# An antibody Fv against the galactitol utilization operon repressor

A single helical glutamine is the focal point of this site on the galactitol utilization operon repressor of Enterobacteriaceae. The starting antibody Fv surrounds it with hydrogen bonds from two heavy-chain loops. All structures and binding outcomes here are computed predictions, not measurements.

Target sequence: MNSFERRNKIVDLINTQGSVLVMDLSNTFGISEVTIRADLRLLEEKGLVTRFHGGAAKPGSHLAEGDNQEVILEDRYQLASDPKKRIAQAGCGNG

Starting design: VH: QVQLVQSGAEVRKPGASVTVSCKTSGYTFTSYTIVWVRQAPGQGLEWMGVISPRRGKTYFAQKFKGRVTLTRDTSTSTVFMELSSLRSDDTAIYYCARLENLLKKNFLTLAIAFWGQGTLVTVSS VL: DIVMTQSPLSLPVTPGEAASISCRSSQSLLYSAGNNDLDWYLQKPGQSPQLLIYLASNRYTGVPHRFSGSGSGTEFTLKISRVEAEDVGVYYCMQNYREETFGQGTKVEIK

Backbone model:
Amino acid sequence: MNSFERRNKIVDLINTQGSVLVMDLSNTFGISEVTIRADLRLLEEKGLVTRFHGGAAKPGSHLAEGDNQEVILEDRYQLASDPKKRIAQAGCGNG
Amino acid sequence: QVQLVQSGAEVRKPGASVTVSCKTSGYTFTSYTIVWVRQAPGQGLEWMGVISPRRGKTYFAQKFKGRVTLTRDTSTSTVFMELSSLRSDDTAIYYCARLENLLKKNFLTLAIAFWGQGTLVTVSS
Amino acid sequence: DIVMTQSPLSLPVTPGEAASISCRSSQSLLYSAGNNDLDWYLQKPGQSPQLLIYLASNRYTGVPHRFSGSGSGTEFTLKISRVEAEDVGVYYCMQNYREETFGQGTKVEIK
Repeated sequence: MNSFERRNKIVDLINTQGSVLVMDLSNTFGISEVTIRADLRLLEEKGLVTRFHGGAAKPGSHLAEGDNQEVILEDRYQLASDPKKRIAQAGCGNG
Repeated sequence: QVQLVQSGAEVRKPGASVTVSCKTSGYTFTSYTIVWVRQAPGQGLEWMGVISPRRGKTYFAQKFKGRVTLTRDTSTSTVFMELSSLRSDDTAIYYCARLENLLKKNFLTLAIAFWGQGTLVTVSS
Repeated sequence: DIVMTQSPLSLPVTPGEAASISCRSSQSLLYSAGNNDLDWYLQKPGQSPQLLIYLASNRYTGVPHRFSGSGSGTEFTLKISRVEAEDVGVYYCMQNYREETFGQGTKVEIK
């Protein structure tokens, strides 16, 4: 999967699930977290996502949304490596 | 107008349990995580744990795992903290507080911005 | 756990003087984006804590400009440029990088 396809998939996941974690994306796409963070930086520059430490969410006018809090806390407490969560969030069948 | 109002002071004997309530108002209850912090007399602040009210998800500091239970009642916008197997060194003021989303440029983080008034729990033999 | 160490633990000041409080963490709090997830709180006598600074250097809403935060990685500083009587209380740093931990507190009082 080239970087263009990967970034489009990341946006699709965010639009479907509300948010994504760098660790989950890294595991799903089989690439480094550094590369995922670079992807998220580019998507943010285009206004397609809002980054937070450990992930990204829909472009946010809603700083108060509690779902963003849960995602940030899952990264902080290092709880986000659940394979079921990764598969669902990525939208890729891993069959 | 965000308010967190806690239940009144409690006195317990060692080995008992205590429950402190935290009634919230002025915002959408399920949109914000509630944090619990305590402070023993003359001591500093100690982080205890969190509850995310939408799904009831919790995380506790390792020190308190197995003794702290956090629950919520969405119909009354209230969070409950139960501390069991009380010891004299559990004497403290217990605070509930709400996490706030804070944005710096395009970086989103969380900080503790709204605090309840505190509840003194005294454990004496 | 990330240990937060404050100094000094007691800081007597004269009103109008500057004050400086240090906070050191046992691990770096710096994310690759350049942000440090460290907060400062003030607990005035008889009150609940209140947020002063988030992300090491950003003043929370309503916090006077005499408060400033700086530092990166493992060393952080809170400065009060001209201490006022209302600034009396205990100042805590807190890290949010992993499971939250507070420093021991620095008691600021008028001498």

Numbering is sequential along each chain. Antibody residues are marked heavy or light, and unmarked residues belong to the target. The glutamine is Q69, in a helical stretch that also presents D67, E70, L73, R76 and Y77. Nearby lie the strand residues R51 and F52 and the loop residue H53.

Each variant makes one swap in the reference, the best design so far, and replaces it only if predicted to bind better.

## Light D37E

The predicted interaction with the target benefits from light D37E. In CDR-L1, the aspartate forms a salt bridge with R76, whereas the longer glutamate gives this up and only grazes H53. Elsewhere, heavy N106 gains a hydrogen bond to the backbone of E44. These contacts do not clearly explain the improvement, but the variant becomes the reference.

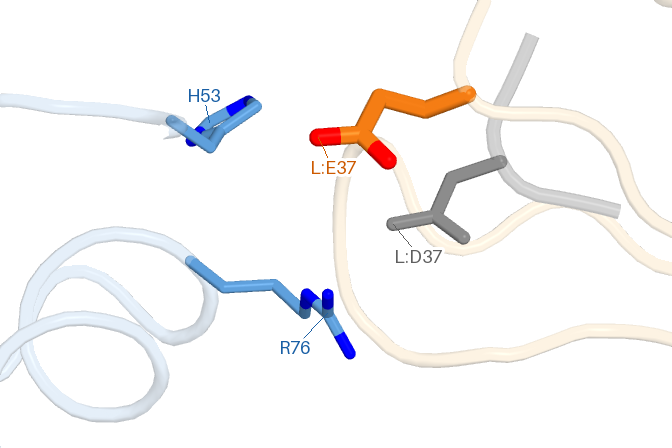
Light D37E with target H53 and R76, showing the old side chain in gray, the new one in orange and the target residues in blue. These views use one predicted model apiece and draw its polar contacts as dashes; a bond that most other predictions lack is treated as absent in the text.

## Heavy S52D

Checked in silico, heavy S52D looks like a wash. The CDR-H2 serine rests against E70, and aspartate brings a like charge close to that glutamate. Heavy N101 also loses a hydrogen bond to the backbone of L63. Both changes seem unfavorable, so the contacts leave the tolerance unexplained. Serine stays.

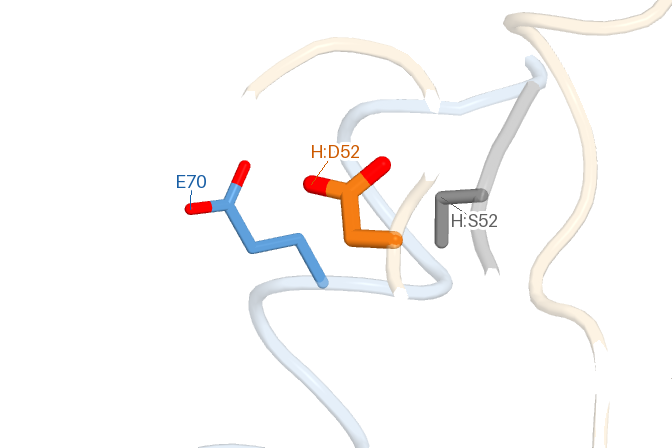
Heavy S52D with target E70.

## Light Y31D

When light Y31D is modeled, the complex is destabilized. The CDR-L1 tyrosine lies against R37, R51, F52 and H53, and hydrogen bonds to R37 and the backbones of F52 and G54. The variant has no reliable pose. A carboxylate might seem suited to the nearby arginines, but aspartate probably lacks the reach and flat surface to replace the ring.

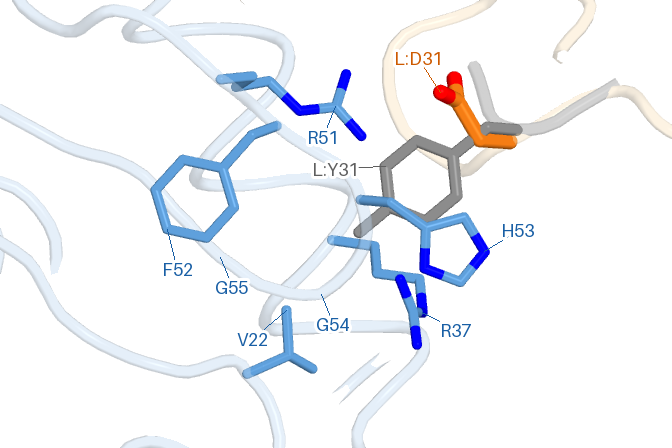
Light Y31D laid onto the earlier design's pose, with target V22, R37, R51, F52, H53, G54 and G55.

## Heavy L108F

The computed interaction is essentially unaffected by heavy L108F. This CDR-H3 leucine makes a backbone-to-backbone hydrogen bond with R51 and nestles against F52, L63 and I72. Phenylalanine preserves all of this and also reaches N68, while heavy N106 loses contact with E44. The site appears to accept a larger hydrophobic group without rewarding it, and leucine remains.

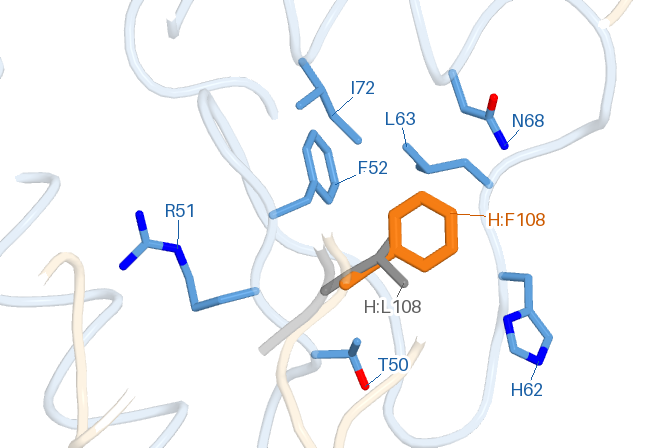
Heavy L108F with target T50, R51, F52, H62, L63, N68 and I72.

## Heavy T109R

In silico, heavy T109R looks like a downgrade. The CDR-H3 threonine only brushes R76, yet the arginine variant cannot be placed with confidence. A long cation may be crowded here, or repelled by R76. A residue that makes little contact is not necessarily free to change.

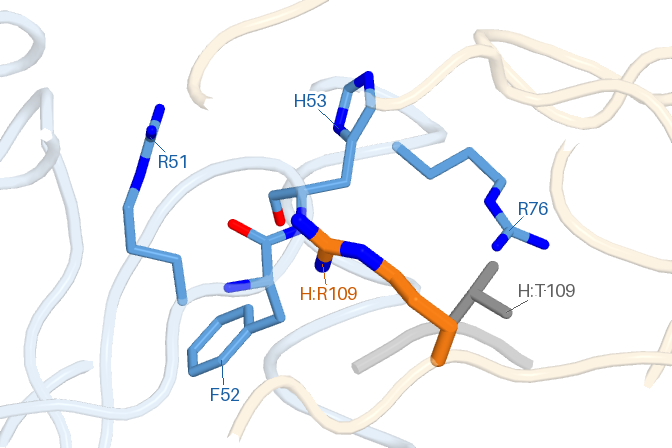
Heavy T109R laid onto the earlier design's pose, with target R51, F52, H53 and R76.

## Heavy L108P

Modeling heavy L108P destabilizes the complex. The leucine's backbone bond to R51 and its packing against F52, L63 and I72 give way to an uncertain pose. Proline has no amide hydrogen and restricts backbone geometry. Since phenylalanine is tolerated here, a likely cause is disrupted pairing with the target strand, perhaps compounded by reduced hydrophobic reach.

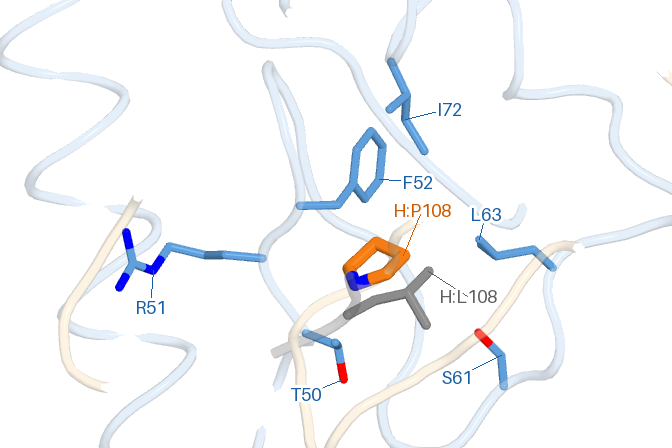
Heavy L108P with target T50, R51, F52, S61, L63 and I72.

## Light N96Q

The interaction is predicted to benefit from light N96Q. The CDR-L3 asparagine touches R76 and hydrogen bonds to it through the antibody backbone. Glutamine keeps these contacts and adds a side-chain hydrogen bond to R76, while light E100 gains packing against the same arginine. The extra methylene plausibly brings the amide within bonding distance. This variant is the new reference.

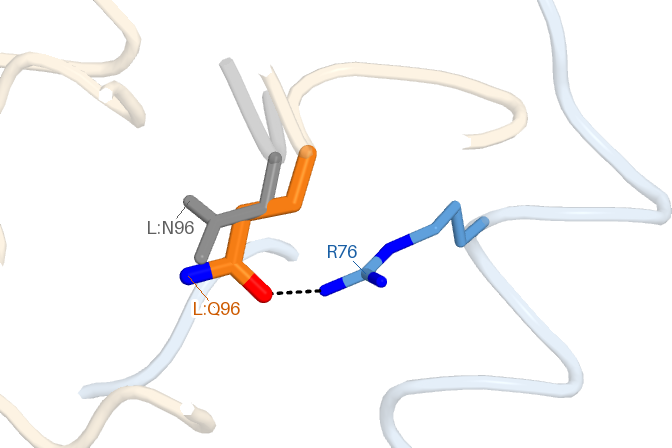
Light N96Q with target R76.

## Heavy T33A

Heavy T33A comes out of the calculation as a weaker binder. The CDR-H1 threonine bonds to Q69 through both backbone and side chain, and leans on L73. Alanine keeps only the backbone bond. Heavy S52 gains a hydrogen bond to E70 and heavy Y59 meets E74, while light E100 loses packing against Y77. The gains apparently cannot replace threonine's hydroxyl and methyl groups.

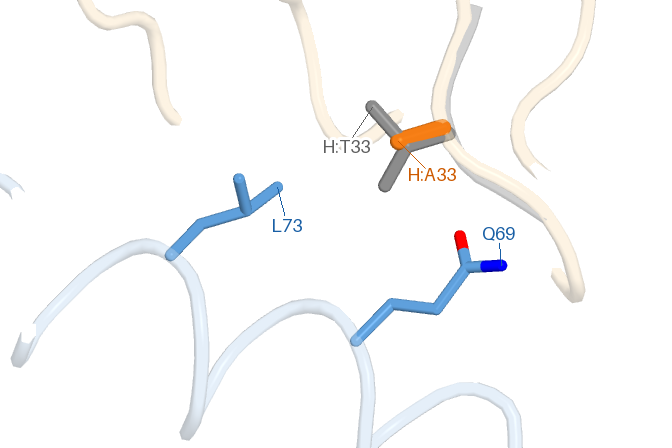
Heavy T33A with target Q69 and L73.

## Heavy R55H

With heavy R55H, the modeled complex is about as stable as before. The CDR-H2 arginine forms salt bridges with D67 and E70, and histidine substitutes a hydrogen bond to E70. Heavy N101 gains contact with A64, while light Y31, light S32 and light E37 lose contacts with R37, R51 and H53, respectively. This arginine's salt bridges seem dispensable, but the swap offers no advantage and is set aside.

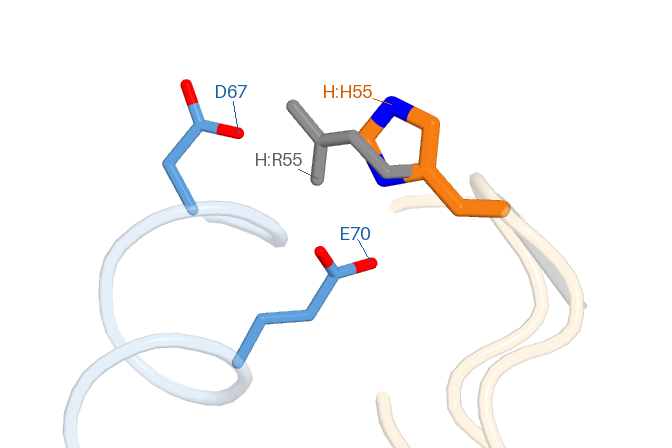
Heavy R55H with target D67 and E70.

## Heavy R54D

The predicted interaction suffers severely with heavy R54D. This neighboring CDR-H2 arginine forms a salt bridge with D67, and the variant finds no dependable pose. Reversing the charge probably turns attraction into repulsion. The swap is harsher than heavy R55H, so the comparison does not establish which arginine matters more.

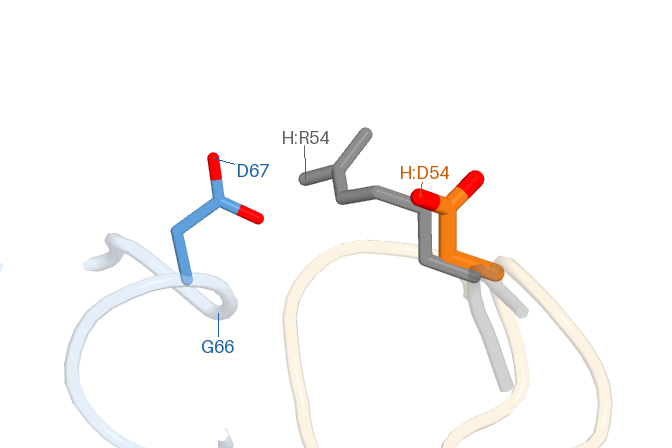
Heavy R54D laid onto the earlier design's pose, with target G66 and D67.

## Heavy L99T

Tested in silico, heavy L99T looks like a major downgrade. The CDR-H3 leucine packs against L73 while its backbone hydrogen bonds to Q69. With threonine, the binding arrangement becomes uncertain. Threonine could in principle make the same backbone bond, which suggests that its shorter, more polar side chain is a poor partner for L73.

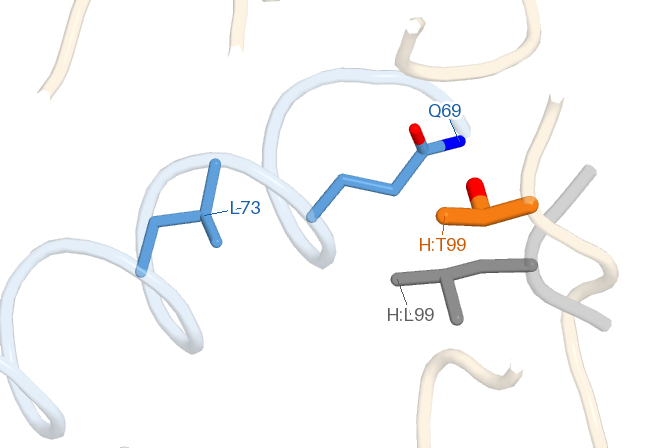
Heavy L99T with target Q69 and L73.

## Light Y31W

When light Y31W is modeled, the complex loses stability. In the current reference, the tyrosine lies against R37 and H53 and bonds to the backbone of G54. Tryptophan contacts F52 and H53 but loses R37 and the G54 bond, and light E37 loses its hydrogen bond and packing with H53. Aromatic character alone appears insufficient, as tyrosine's shape and hydroxyl probably matter too.

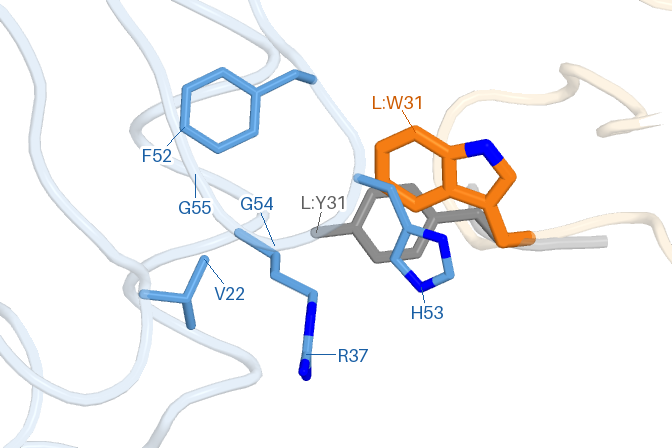
Light Y31W with target V22, R37, F52, H53, G54 and G55.

## Heavy L99E

The computed interaction suffers greatly with heavy L99E. Leucine's contacts with Q69 and L73 again give way to an unreliable pose. Glutamate is longer than threonine, but it would put a charge against the hydrophobic L73. Together, these swaps suggest that the position needs a nonpolar side chain of about leucine's size.

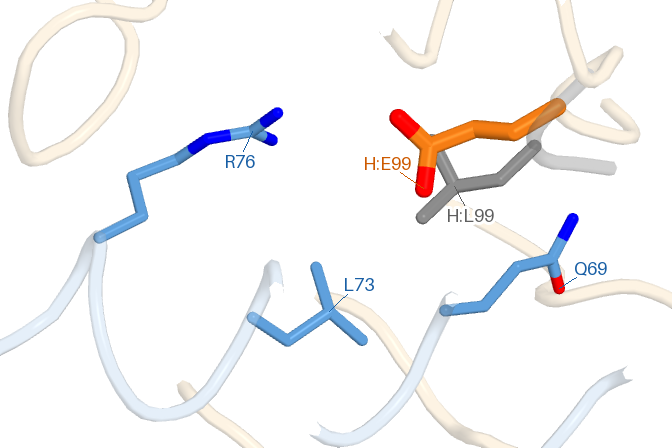
Heavy L99E with target Q69, L73 and R76.

## Light Y31L

In silico, light Y31L looks like a steep step down. Leucine has neither the ring that meets R37 and H53 nor a hydroxyl for the G54 backbone, and no trustworthy pose emerges. Acidic, larger aromatic and aliphatic replacements all fall short, consistent with a need for tyrosine's combination of ring and hydroxyl. The contacts do not explain why leucine costs more than aspartate.

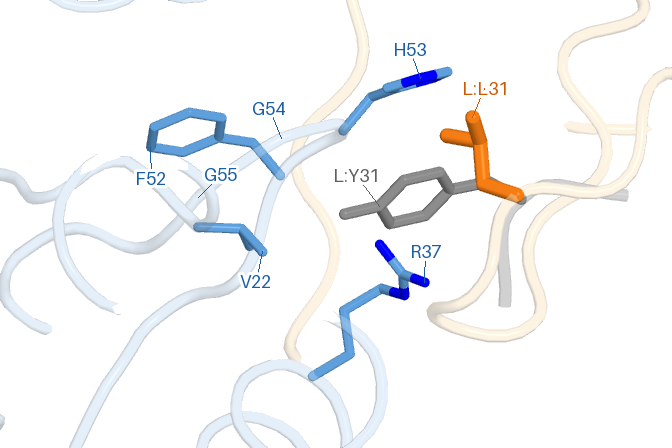
Light Y31L laid onto the earlier design's pose, with target V22, R37, F52, H53, G54 and G55.

## Heavy T33N

Heavy T33N destabilizes the modeled complex. Asparagine retains the backbone bond to Q69 and contact with L73, but merely rests against Q69 where threonine's side chain bonds to it. New packing by heavy V50 against L73 and heavy N101 against Q69 does not compensate. Both alanine and asparagine lose the side-chain hydrogen bond, which points to the value of a well-placed hydroxyl.

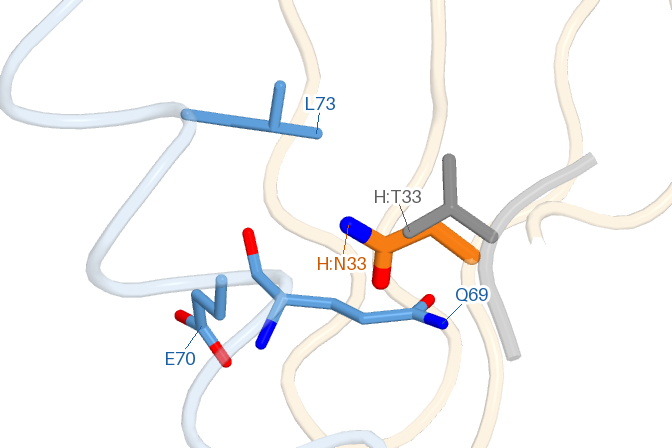
Heavy T33N with target Q69, E70 and L73.

## Light E100G

The predicted interaction suffers with light E100G. The CDR-L3 glutamate forms a salt bridge with R76, hydrogen bonds to Y77 and packs against both. Glycine makes no persistent contact. Light E37 takes up a salt bridge with R76 and light E99 meets Y77, while contacts with A64, R37 and H53 are lost elsewhere. These neighbors apparently cannot stand in for the glutamate, and glycine may also loosen the loop.

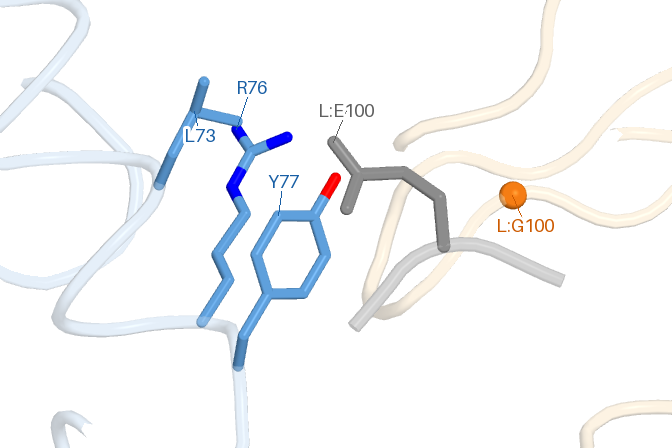
Light E100G with target L73, R76 and Y77.

## Light N35D

Checked in silico, light N35D looks like a major upgrade. The CDR-L1 asparagine hardly reaches R51, whereas the similarly sized aspartate forms a salt bridge with it. Hydrogen bonds are lost from light S32 to R51, and from heavy Y32 and heavy N106 to the backbones of A64 and E44. The new charge pair probably outweighs these losses while asking for no extra room. The variant becomes the reference.

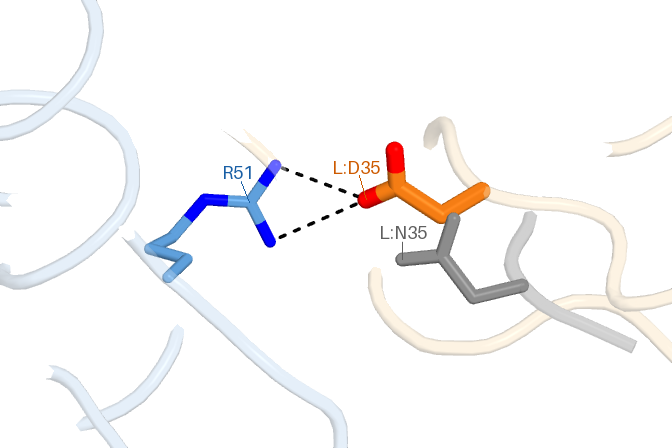
Light N35D with target R51.

## The resulting design

The best design carries light D37E, light N96Q and light N35D, with the heavy chain unchanged. It is predicted to bind far better than the starting design, and its interface is modeled with confidence.

Final design: VH: QVQLVQSGAEVRKPGASVTVSCKTSGYTFTSYTIVWVRQAPGQGLEWMGVISPRRGKTYFAQKFKGRVTLTRDTSTSTVFMELSSLRSDDTAIYYCARLENLLKKNFLTLAIAFWGQGTLVTVSS VL: DIVMTQSPLSLPVTPGEAASISCRSSQSLLYSAGDNELDWYLQKPGQSPQLLIYLASNRYTGVPHRFSGSGSGTEFTLKISRVEAEDVGVYYCMQQYREETFGQGTKVEIK

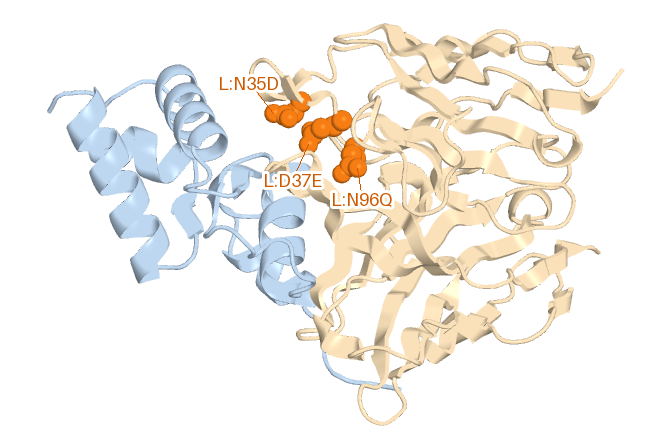
The whole final complex, with the target in pale blue, the antibody in pale orange and the side chains that differ from the start as orange spheres.

## What this target wants from a binder

Around Q69 and L73, the predictions favor precise hydrogen bonding beside nonpolar packing, supplied by threonine at heavy 33 and leucine at heavy 99. At heavy 108, they favor leucine or phenylalanine, with a backbone able to pair with R51. The acidic D67 is well matched by arginine at heavy 54, while heavy 55 also accepts histidine.

On the light chain, the predictions favor acidic and polar partners for the target's arginines: aspartate at light 35 for R51, and glutamate at light 100 with glutamine at light 96 for R76. Tyrosine is preferred at light 31, against R37, H53 and G54. Glutamate is favored over aspartate at light 37, near H53, though the reason is less clear.

The predictions weigh most heavily against threonine or glutamate at heavy 99, aspartate at heavy 54 and leucine at light 31. They also disfavor the other replacements tried at light 31, proline at heavy 108, arginine at heavy 109, loss of the hydroxyl at heavy 33 and removal of the side chain at light 100.